The starting design is a 122-residue nanobody (VHH) against a DUF2294 domain-containing protein from the Terrabacteria group, and it has no well-defined position on that target. Nothing here has been tested at the bench: all structures and effects on binding are computed.

Target sequence, possibly one domain of the protein: MSKISIATEQLEKILSPKIKSIYKKQLEHQLSNISYRLFERTLVVILEGTVTPPEQLLKQSNCQQLAEQVRRAIDRIIQPQIKTTIEEAMNVKVIDFLSDTTIDTNRTAAIAIFEFHPKTDSDEK

Starting nanobody: QVQLVESGGGLVQAGGSLRLSCAASGRISGLIAMGWFRQAPGKERDIVAAIILEDGSTYYADSVKGRFTISRDNAKNTVYLQMNSLKPEDTAVYYCNALSPGSRASPGGISWGQGTQVTVSS

Co-folded model of the target and the binder:
Amino acid sequence: MSKISIATEQLEKILSPKIKSIYKKQLEHQLSNISYRLFERTLVVILEGTVTPPEQLLKQSNCQQLAEQVRRAIDRIIQPQIKTTIEEAMNVKVIDFLSDTTIDTNRTAAIAIFEFHPKTDSDEK
Amino acid sequence: QVQLVESGGGLVQAGGSLRLSCAASGRISGLIAMGWFRQAPGKERDIVAAIILEDGSTYYADSVKGRFTISRDNAKNTVYLQMNSLKPEDTAVYYCNALSPGSRASPGGISWGQGTQVTVSS
């Protein structure tokens, strides 16, 4: 049974500025919201507003396959940086990082699975 | 802002070949893809081909697969469209485009060239 959790507000303070900075630096793009859920060895991150204006225009122009190719390229650039940011900011090792983006709803979901339960100030010790 | 300069259009007989080029300059940091659209008289602007700058992967409309090839100069921000086995239905204005996150000068995140006419006679 997990003996640890990080309060959602601490995750927001630790991670959100860093993740927003990745999007700003790499794409000049601003996210609308980031939500977190931590349970056991799993961190779920929901990023709202990750689809860029060119992707939206391609979708509107019936260029769905190209919009998806562009999204995959963006995700290959961004997702490793999100993973590294989580590892460094939370002092954890991420053994699995899974993510995907739904262009239609402008949302990215990422799941980070840790090698061990992350330790927090709220631990019983 | 990204500026795009196209060249290489012209008149050619069916079965012939043309090579279009498009040079990108200006604020090219953050470009995701470059490509070509075309617009025939009375029709909407349609995708022809694109190349993803991060990994070099390509996209082609079904109507041009096997006949057109998009490529990129590794040392330059220039893309080329080699058009072989041209047909009269390929007649259109061909527009180079670049996909970026967006800017005040390029609303919607797509920059366009001014276009180059390709005319294929029977």

Residues are numbered sequentially along each chain, not by an antibody scheme. All mutations are in the nanobody, each made on the current lead, meaning the best design so far.

## Round 1: G102K/A105D

Q: In what direction, if any, would G102K/A105D move predicted binding?

A: Sharply upward, and this variant becomes the current lead. The nanobody now has a defined pose, with Lys102 in CDR3 lying against the target's Leu27 and Glu28. Lysine's hydrocarbon stem and positive tip plausibly suit that greasy and acidic pair. Asp105 makes no lasting contact, but the mutations arrive together, so neither can take sole credit.

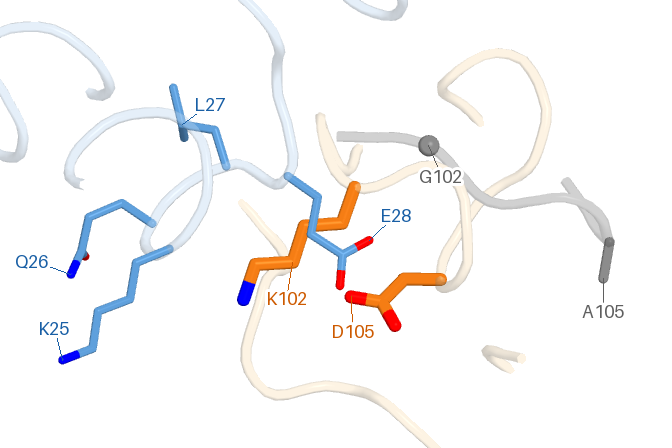
G102K/A105D near the target's Lys25, Gln26, Leu27 and Glu28, with the old binder laid onto the new pose; old side chains are gray, new ones orange and target residues blue. Only one of the repeated predictions is pictured each time, with dashes for its possible hydrogen bonds; some don't hold up in repeat predictions, and the text doesn't count them.

## Round 2: I110V

Q: Is I110V predicted to give the better binder?

A: No, a far worse one, so Ile110 stays. This CDR3 residue rests against the target's Leu57, and with valine the pose becomes uncertain. Valine is one carbon shorter, which suggests that this hydrophobic contact needs isoleucine's reach.

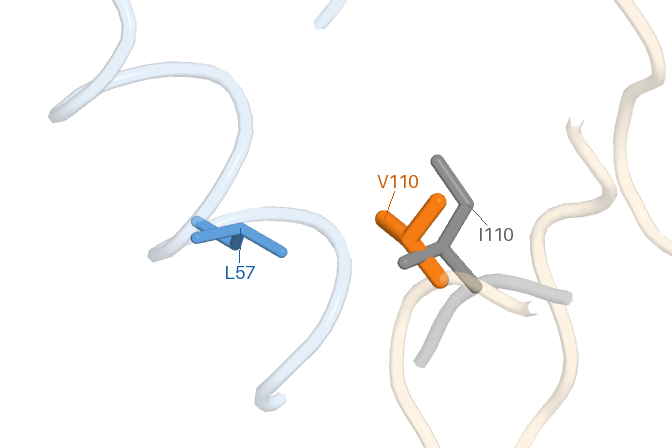
I110V beside the target's Leu57.

## Round 3: P101L/R104W

Q: Is modelled binding enhanced by P101L/R104W?

A: No, it is diminished, and the pair is dropped. In CDR3, Leu101 keeps proline's contacts with the target's Leu27 and Thr52 and adds Ile74, while the nanobody's Ile32 picks up target Ala73. Trp104 lies against target Glu28 but cannot form arginine's salt bridge. Lost charge pairing or lost proline rigidity might outweigh the added packing.

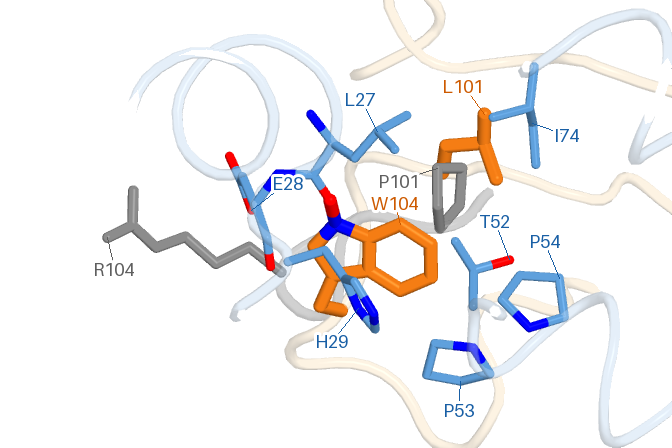
P101L/R104W with target residues including Leu27, Glu28, Thr52 and Ile74.

## Round 4: D55I

Q: Does D55I leave predicted binding better or worse than in the current lead?

A: Much worse, so Asp55 remains. This CDR2 aspartate forms a salt bridge with the target's Arg76, whereas the isoleucine variant has no reliable pose. A hydrophobic side chain is probably a poor partner for that positive charge.

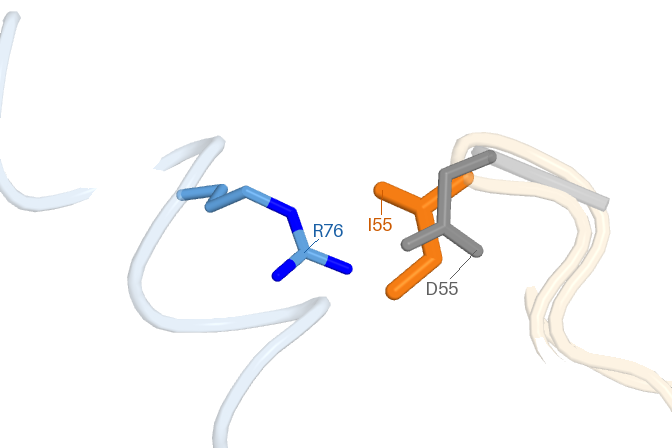
D55I near the target's Arg76, with the variant laid onto the earlier design's pose.

## Round 5: S103A

Q: Judge the S103A variant: does computed binding drop?

A: No, it climbs steeply, making this the current lead. Serine and alanine at this CDR3 position both only graze the target's Glu28, and the nanobody's framework Ile47 loses its contact with target Leu66. These contacts do not explain the gain.

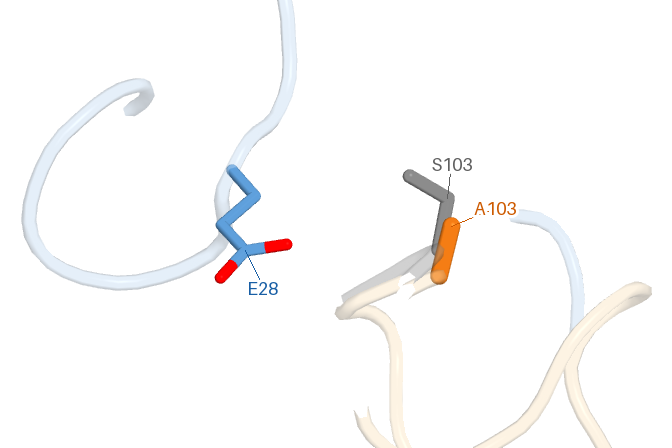
S103A beside the target's Glu28.

## Round 6: I32R/L99V

Q: With I32R/L99V, is binding expected to tighten or loosen?

A: It looks greatly loosened, and both mutations are discarded. In the current lead, Ile32 in CDR1 meets the target's Val70, and Leu99 in CDR3 meets its Pro54 and Leu58. The variant has no settled pose. A charge on a hydrophobic patch, a shortened side chain, or both could be responsible.

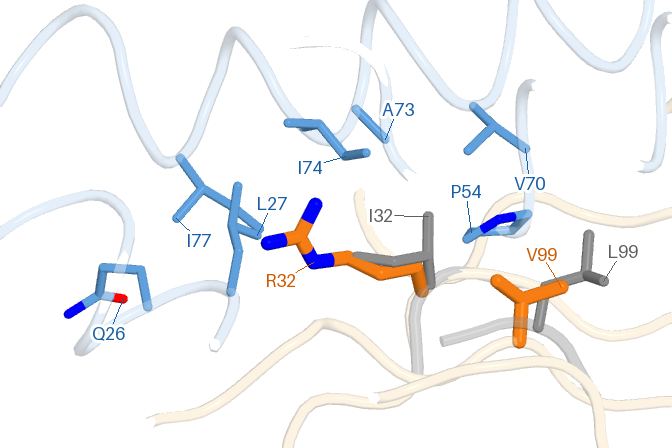
I32R/L99V near target residues including Pro54, Val70 and Ile74, with the variant laid onto the earlier design's pose.

## Round 7: K102F

Q: Which way, if any, would K102F move predicted binding?

A: A long way downward, so Lys102 stays. Phenylalanine touches the same target residues, Leu27 and Glu28, so contact alone is apparently not enough. Lysine's flexibility, or its positive charge near the glutamate, may be what counts.

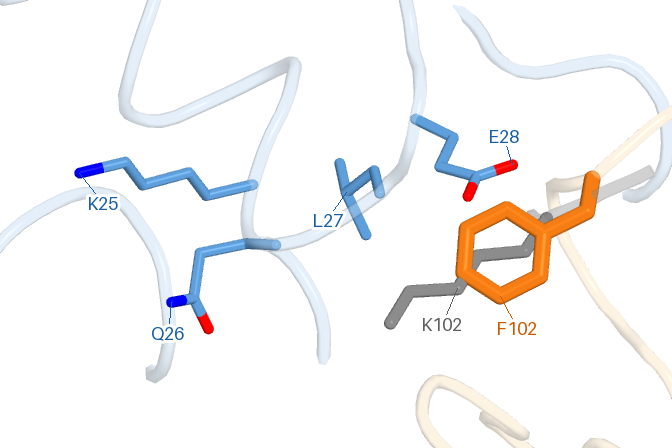
K102F near the target's Lys25, Gln26, Leu27 and Glu28.

## Round 8: Y59D

Q: Is the Y59D variant predicted to be the better binder?

A: No, it is predicted to be far worse, and Tyr59 is kept. This CDR2 ring lies against Gln65 and Leu66 on a target helix. With aspartate the pose is doubtful, probably because a small, charged group cannot replace that broad packing surface.

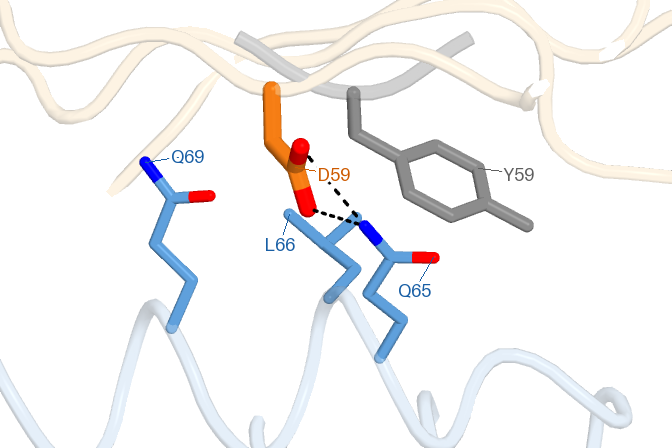
Y59D near the target's Gln65, Leu66 and Gln69.

## Round 9: E54R

Q: Does E54R enhance modelled binding?

A: No, it diminishes it severely and is set aside. Glu54 in CDR2 leans on the target's Arg76 and forms a salt bridge with it. The arginine variant has no dependable pose, as might be expected when attraction gives way to repulsion.

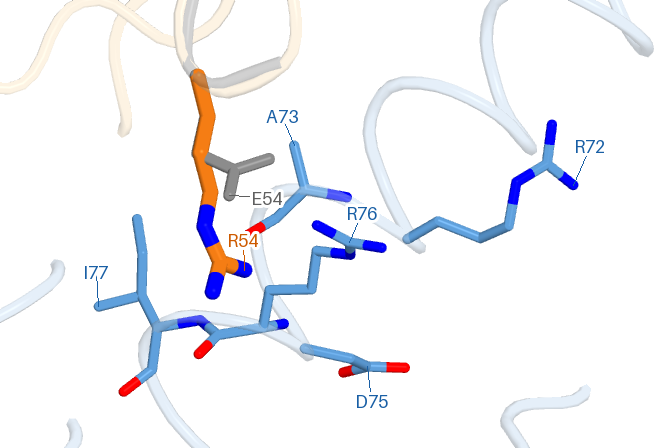
E54R near Arg76 and neighbouring target residues, with the variant laid onto the earlier design's pose.

## Round 10: G109L

Q: Is predicted binding better or worse with G109L than in the current lead?

A: Far worse, so glycine stays. Gly109 in CDR3 only brushes the target's Pro53 and Pro54. Leucine reaches target Leu57, but the nanobody's Ile110 loses its own contact there. The added bulk may displace a useful neighbour or restrict the loop's shape.

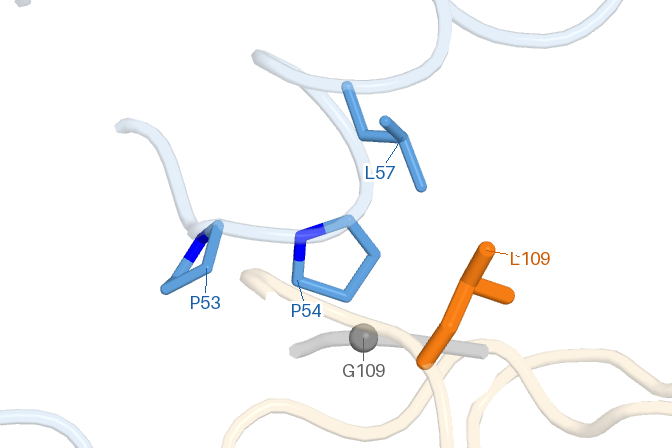
G109L near the target's Pro53, Pro54 and Leu57.

## Round 11: I32V

Q: Judge I32V: does computed binding drop?

A: No, it holds about steady, and the current lead keeps Ile32. Isoleucine packs against the target's Val70, while valine just skims Val70 and Ile74. This CDR1 position seems to tolerate a slightly smaller hydrophobic residue.

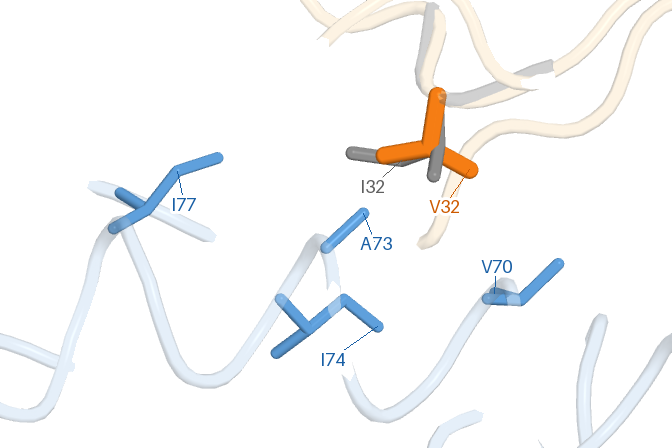
I32V near the target's Val70, Ala73, Ile74 and Ile77.

## Round 12: T58P/G109I

Q: With T58P/G109I, is modelled binding tightened or loosened?

A: Loosened a great deal, so neither is kept. Thr58 in CDR2 makes a backbone hydrogen bond to the target's Gln69, which proline, lacking an amide hydrogen, merely grazes. Ile109 presses against target Pro53 and Pro54. The nanobody's Lys102 leaves target Leu27 and gains a salt bridge to Glu28, while the nanobody's Arg27 loses its own. Either mutation could be at fault, though bulk at 109 again accompanies a loss.

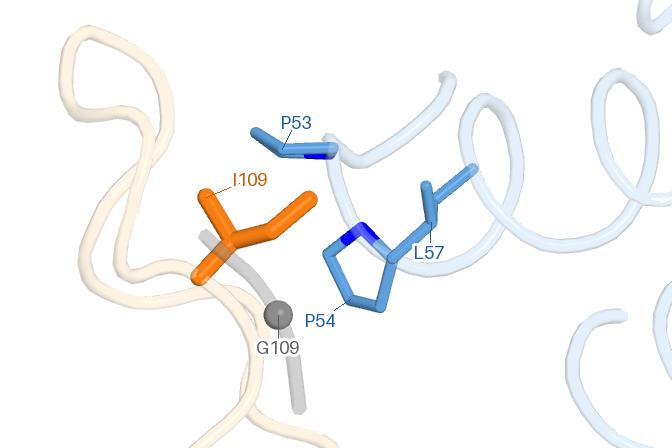
G109I near the target's Pro53, Pro54 and Leu57.

## Round 13: E54D

Q: In what direction, if any, would E54D shift predicted binding?

A: Upward, and the variant becomes the current lead. Asp54 keeps the salt bridge to the target's Arg76 but no longer packs against it, while the nanobody's Asp55 now does. The shorter acid may let both CDR2 residues fit better around the arginine.

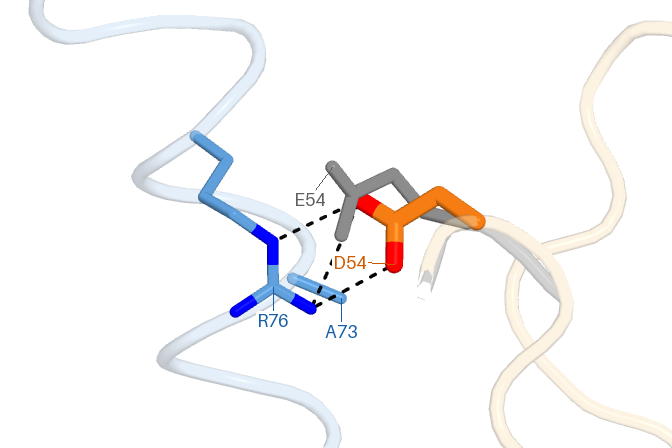
E54D near the target's Ala73 and Arg76.

## Round 14: R104S

Q: Is R104S predicted to make the better binder?

A: No, a comparable one, so Arg104 remains. Arginine engages the target's Glu28 through packing, a salt bridge and a backbone hydrogen bond. Serine keeps the backbone bond and adds another hydrogen bond to Glu28. The salt bridge therefore seems replaceable, and its loss alone is unlikely to explain round 3.

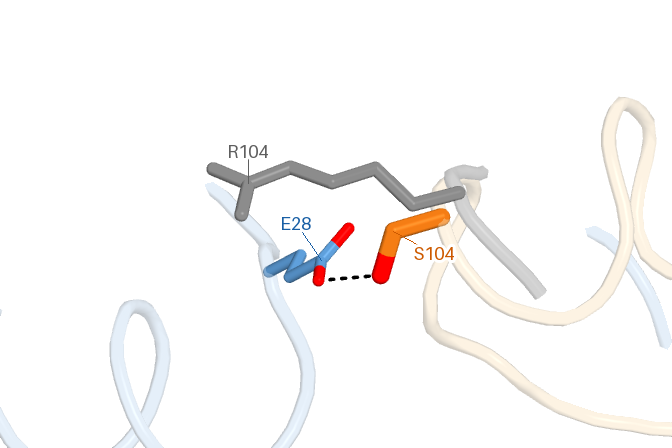
R104S beside the target's Glu28.

## Round 15: I52Y/S57H

Q: Is computed binding enhanced by I52Y/S57H?

A: No, it is heavily diminished, and the pair is dropped. In CDR2, Ile52 sits against the target's Gln69 and Val70, and Ser57 lightly touches Gln69. With both replaced, no clear pose emerges. The larger rings may crowd this helix, though their effects cannot be separated.

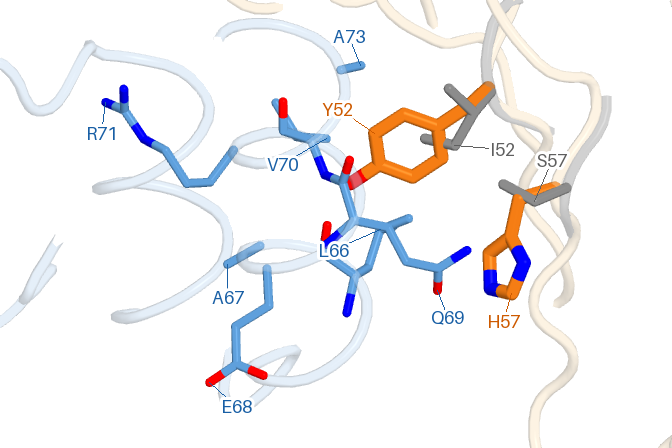
I52Y/S57H near Gln69, Val70 and neighbouring target residues, with the variant laid onto the earlier design's pose.

## Round 16: L99V/R104Y

Q: Does L99V/R104Y leave predicted binding better or worse than in the current lead?

A: Much worse, so neither is carried forward. Val99 keeps the target's Pro54 but loses Leu58. Tyr104 only packs against target Glu28, without arginine's polar bonds, and the nanobody's Arg27 and Ala103 also lose their bonds to it. Its Phe37, Lys102 and Ile110 gain contacts with target Cys63, Gln26 and Leu58, respectively, which apparently do not compensate. Either mutation could be responsible.

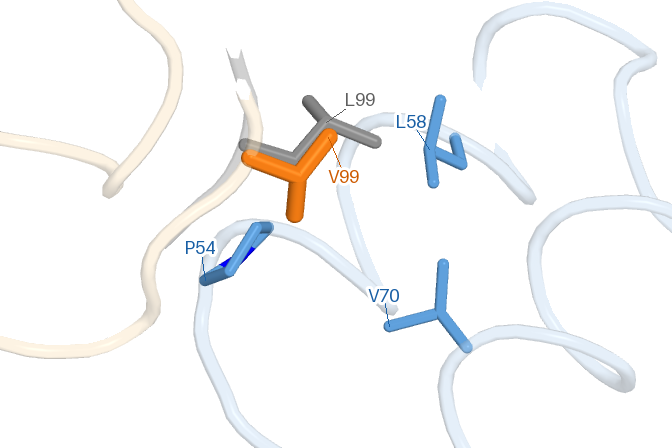
L99V near the target's Pro54, Leu58 and Val70.

## Round 17: I52M

Q: Judge the I52M variant: does modelled binding drop?

A: Yes, it drops, and Ile52 stays. Methionine still meets the target's Gln69 and Val70, but the nanobody's Ile32 loses touch with target Ile74. A compact, branched side chain may seat these loops better than a long, flexible one.

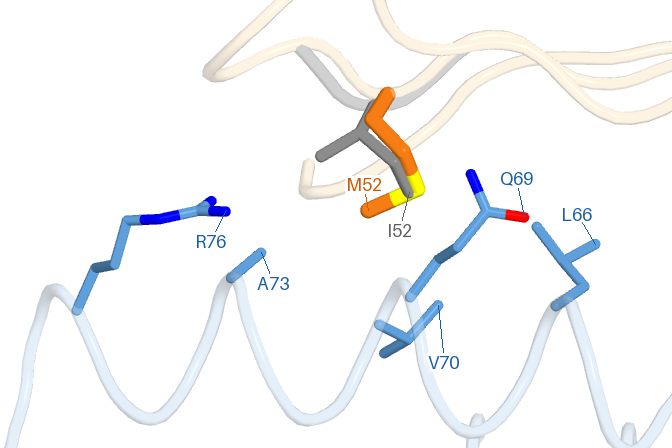
I52M near target residues including Gln69 and Val70.

## What the predictions favor

The best design comes from round 13 and carries E54D/G102K/S103A/A105D. It has a confidently modelled interface and is predicted to bind far better than the start.

Final nanobody: QVQLVESGGGLVQAGGSLRLSCAASGRISGLIAMGWFRQAPGKERDIVAAIILDDGSTYYADSVKGRFTISRDNAKNTVYLQMNSLKPEDTAVYYCNALSPKARDSPGGISWGQGTQVTVSS

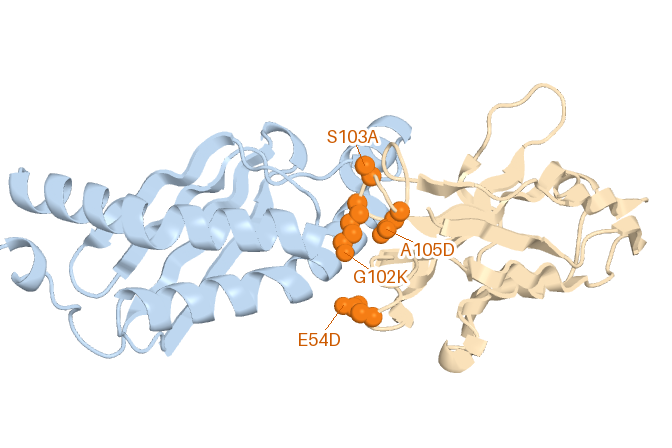
The whole final complex, with the target pale blue, the binder pale orange and side chains that differ from the start as orange spheres.

The predictions favor hydrophobic packing flanked by two charged sites. At the target's Arg76, they favor acids at nanobody positions 54 and 55, with aspartate preferred at 54. Around the target's Glu28, they favor lysine at 102, alanine at 103 and a polar partner at 104, either arginine or serine, with the nanobody's Arg27 adding a salt bridge.

On the helix running through target Leu66 and Val70, they favor nanobody Tyr59, Ile52 and isoleucine or valine at 32. Near target Pro54 and Leu57, they favor nanobody Ile110 and a bare glycine at 109. The nanobody's Thr58, Leu99 and Pro101 also sit in the interface and look worth keeping, although none is changed alone.

They argue against a positive or greasy residue facing the target's Arg76, an aromatic ring at nanobody position 102 and probably 104, bulk at 109, and shorter side chains at 59 or 110.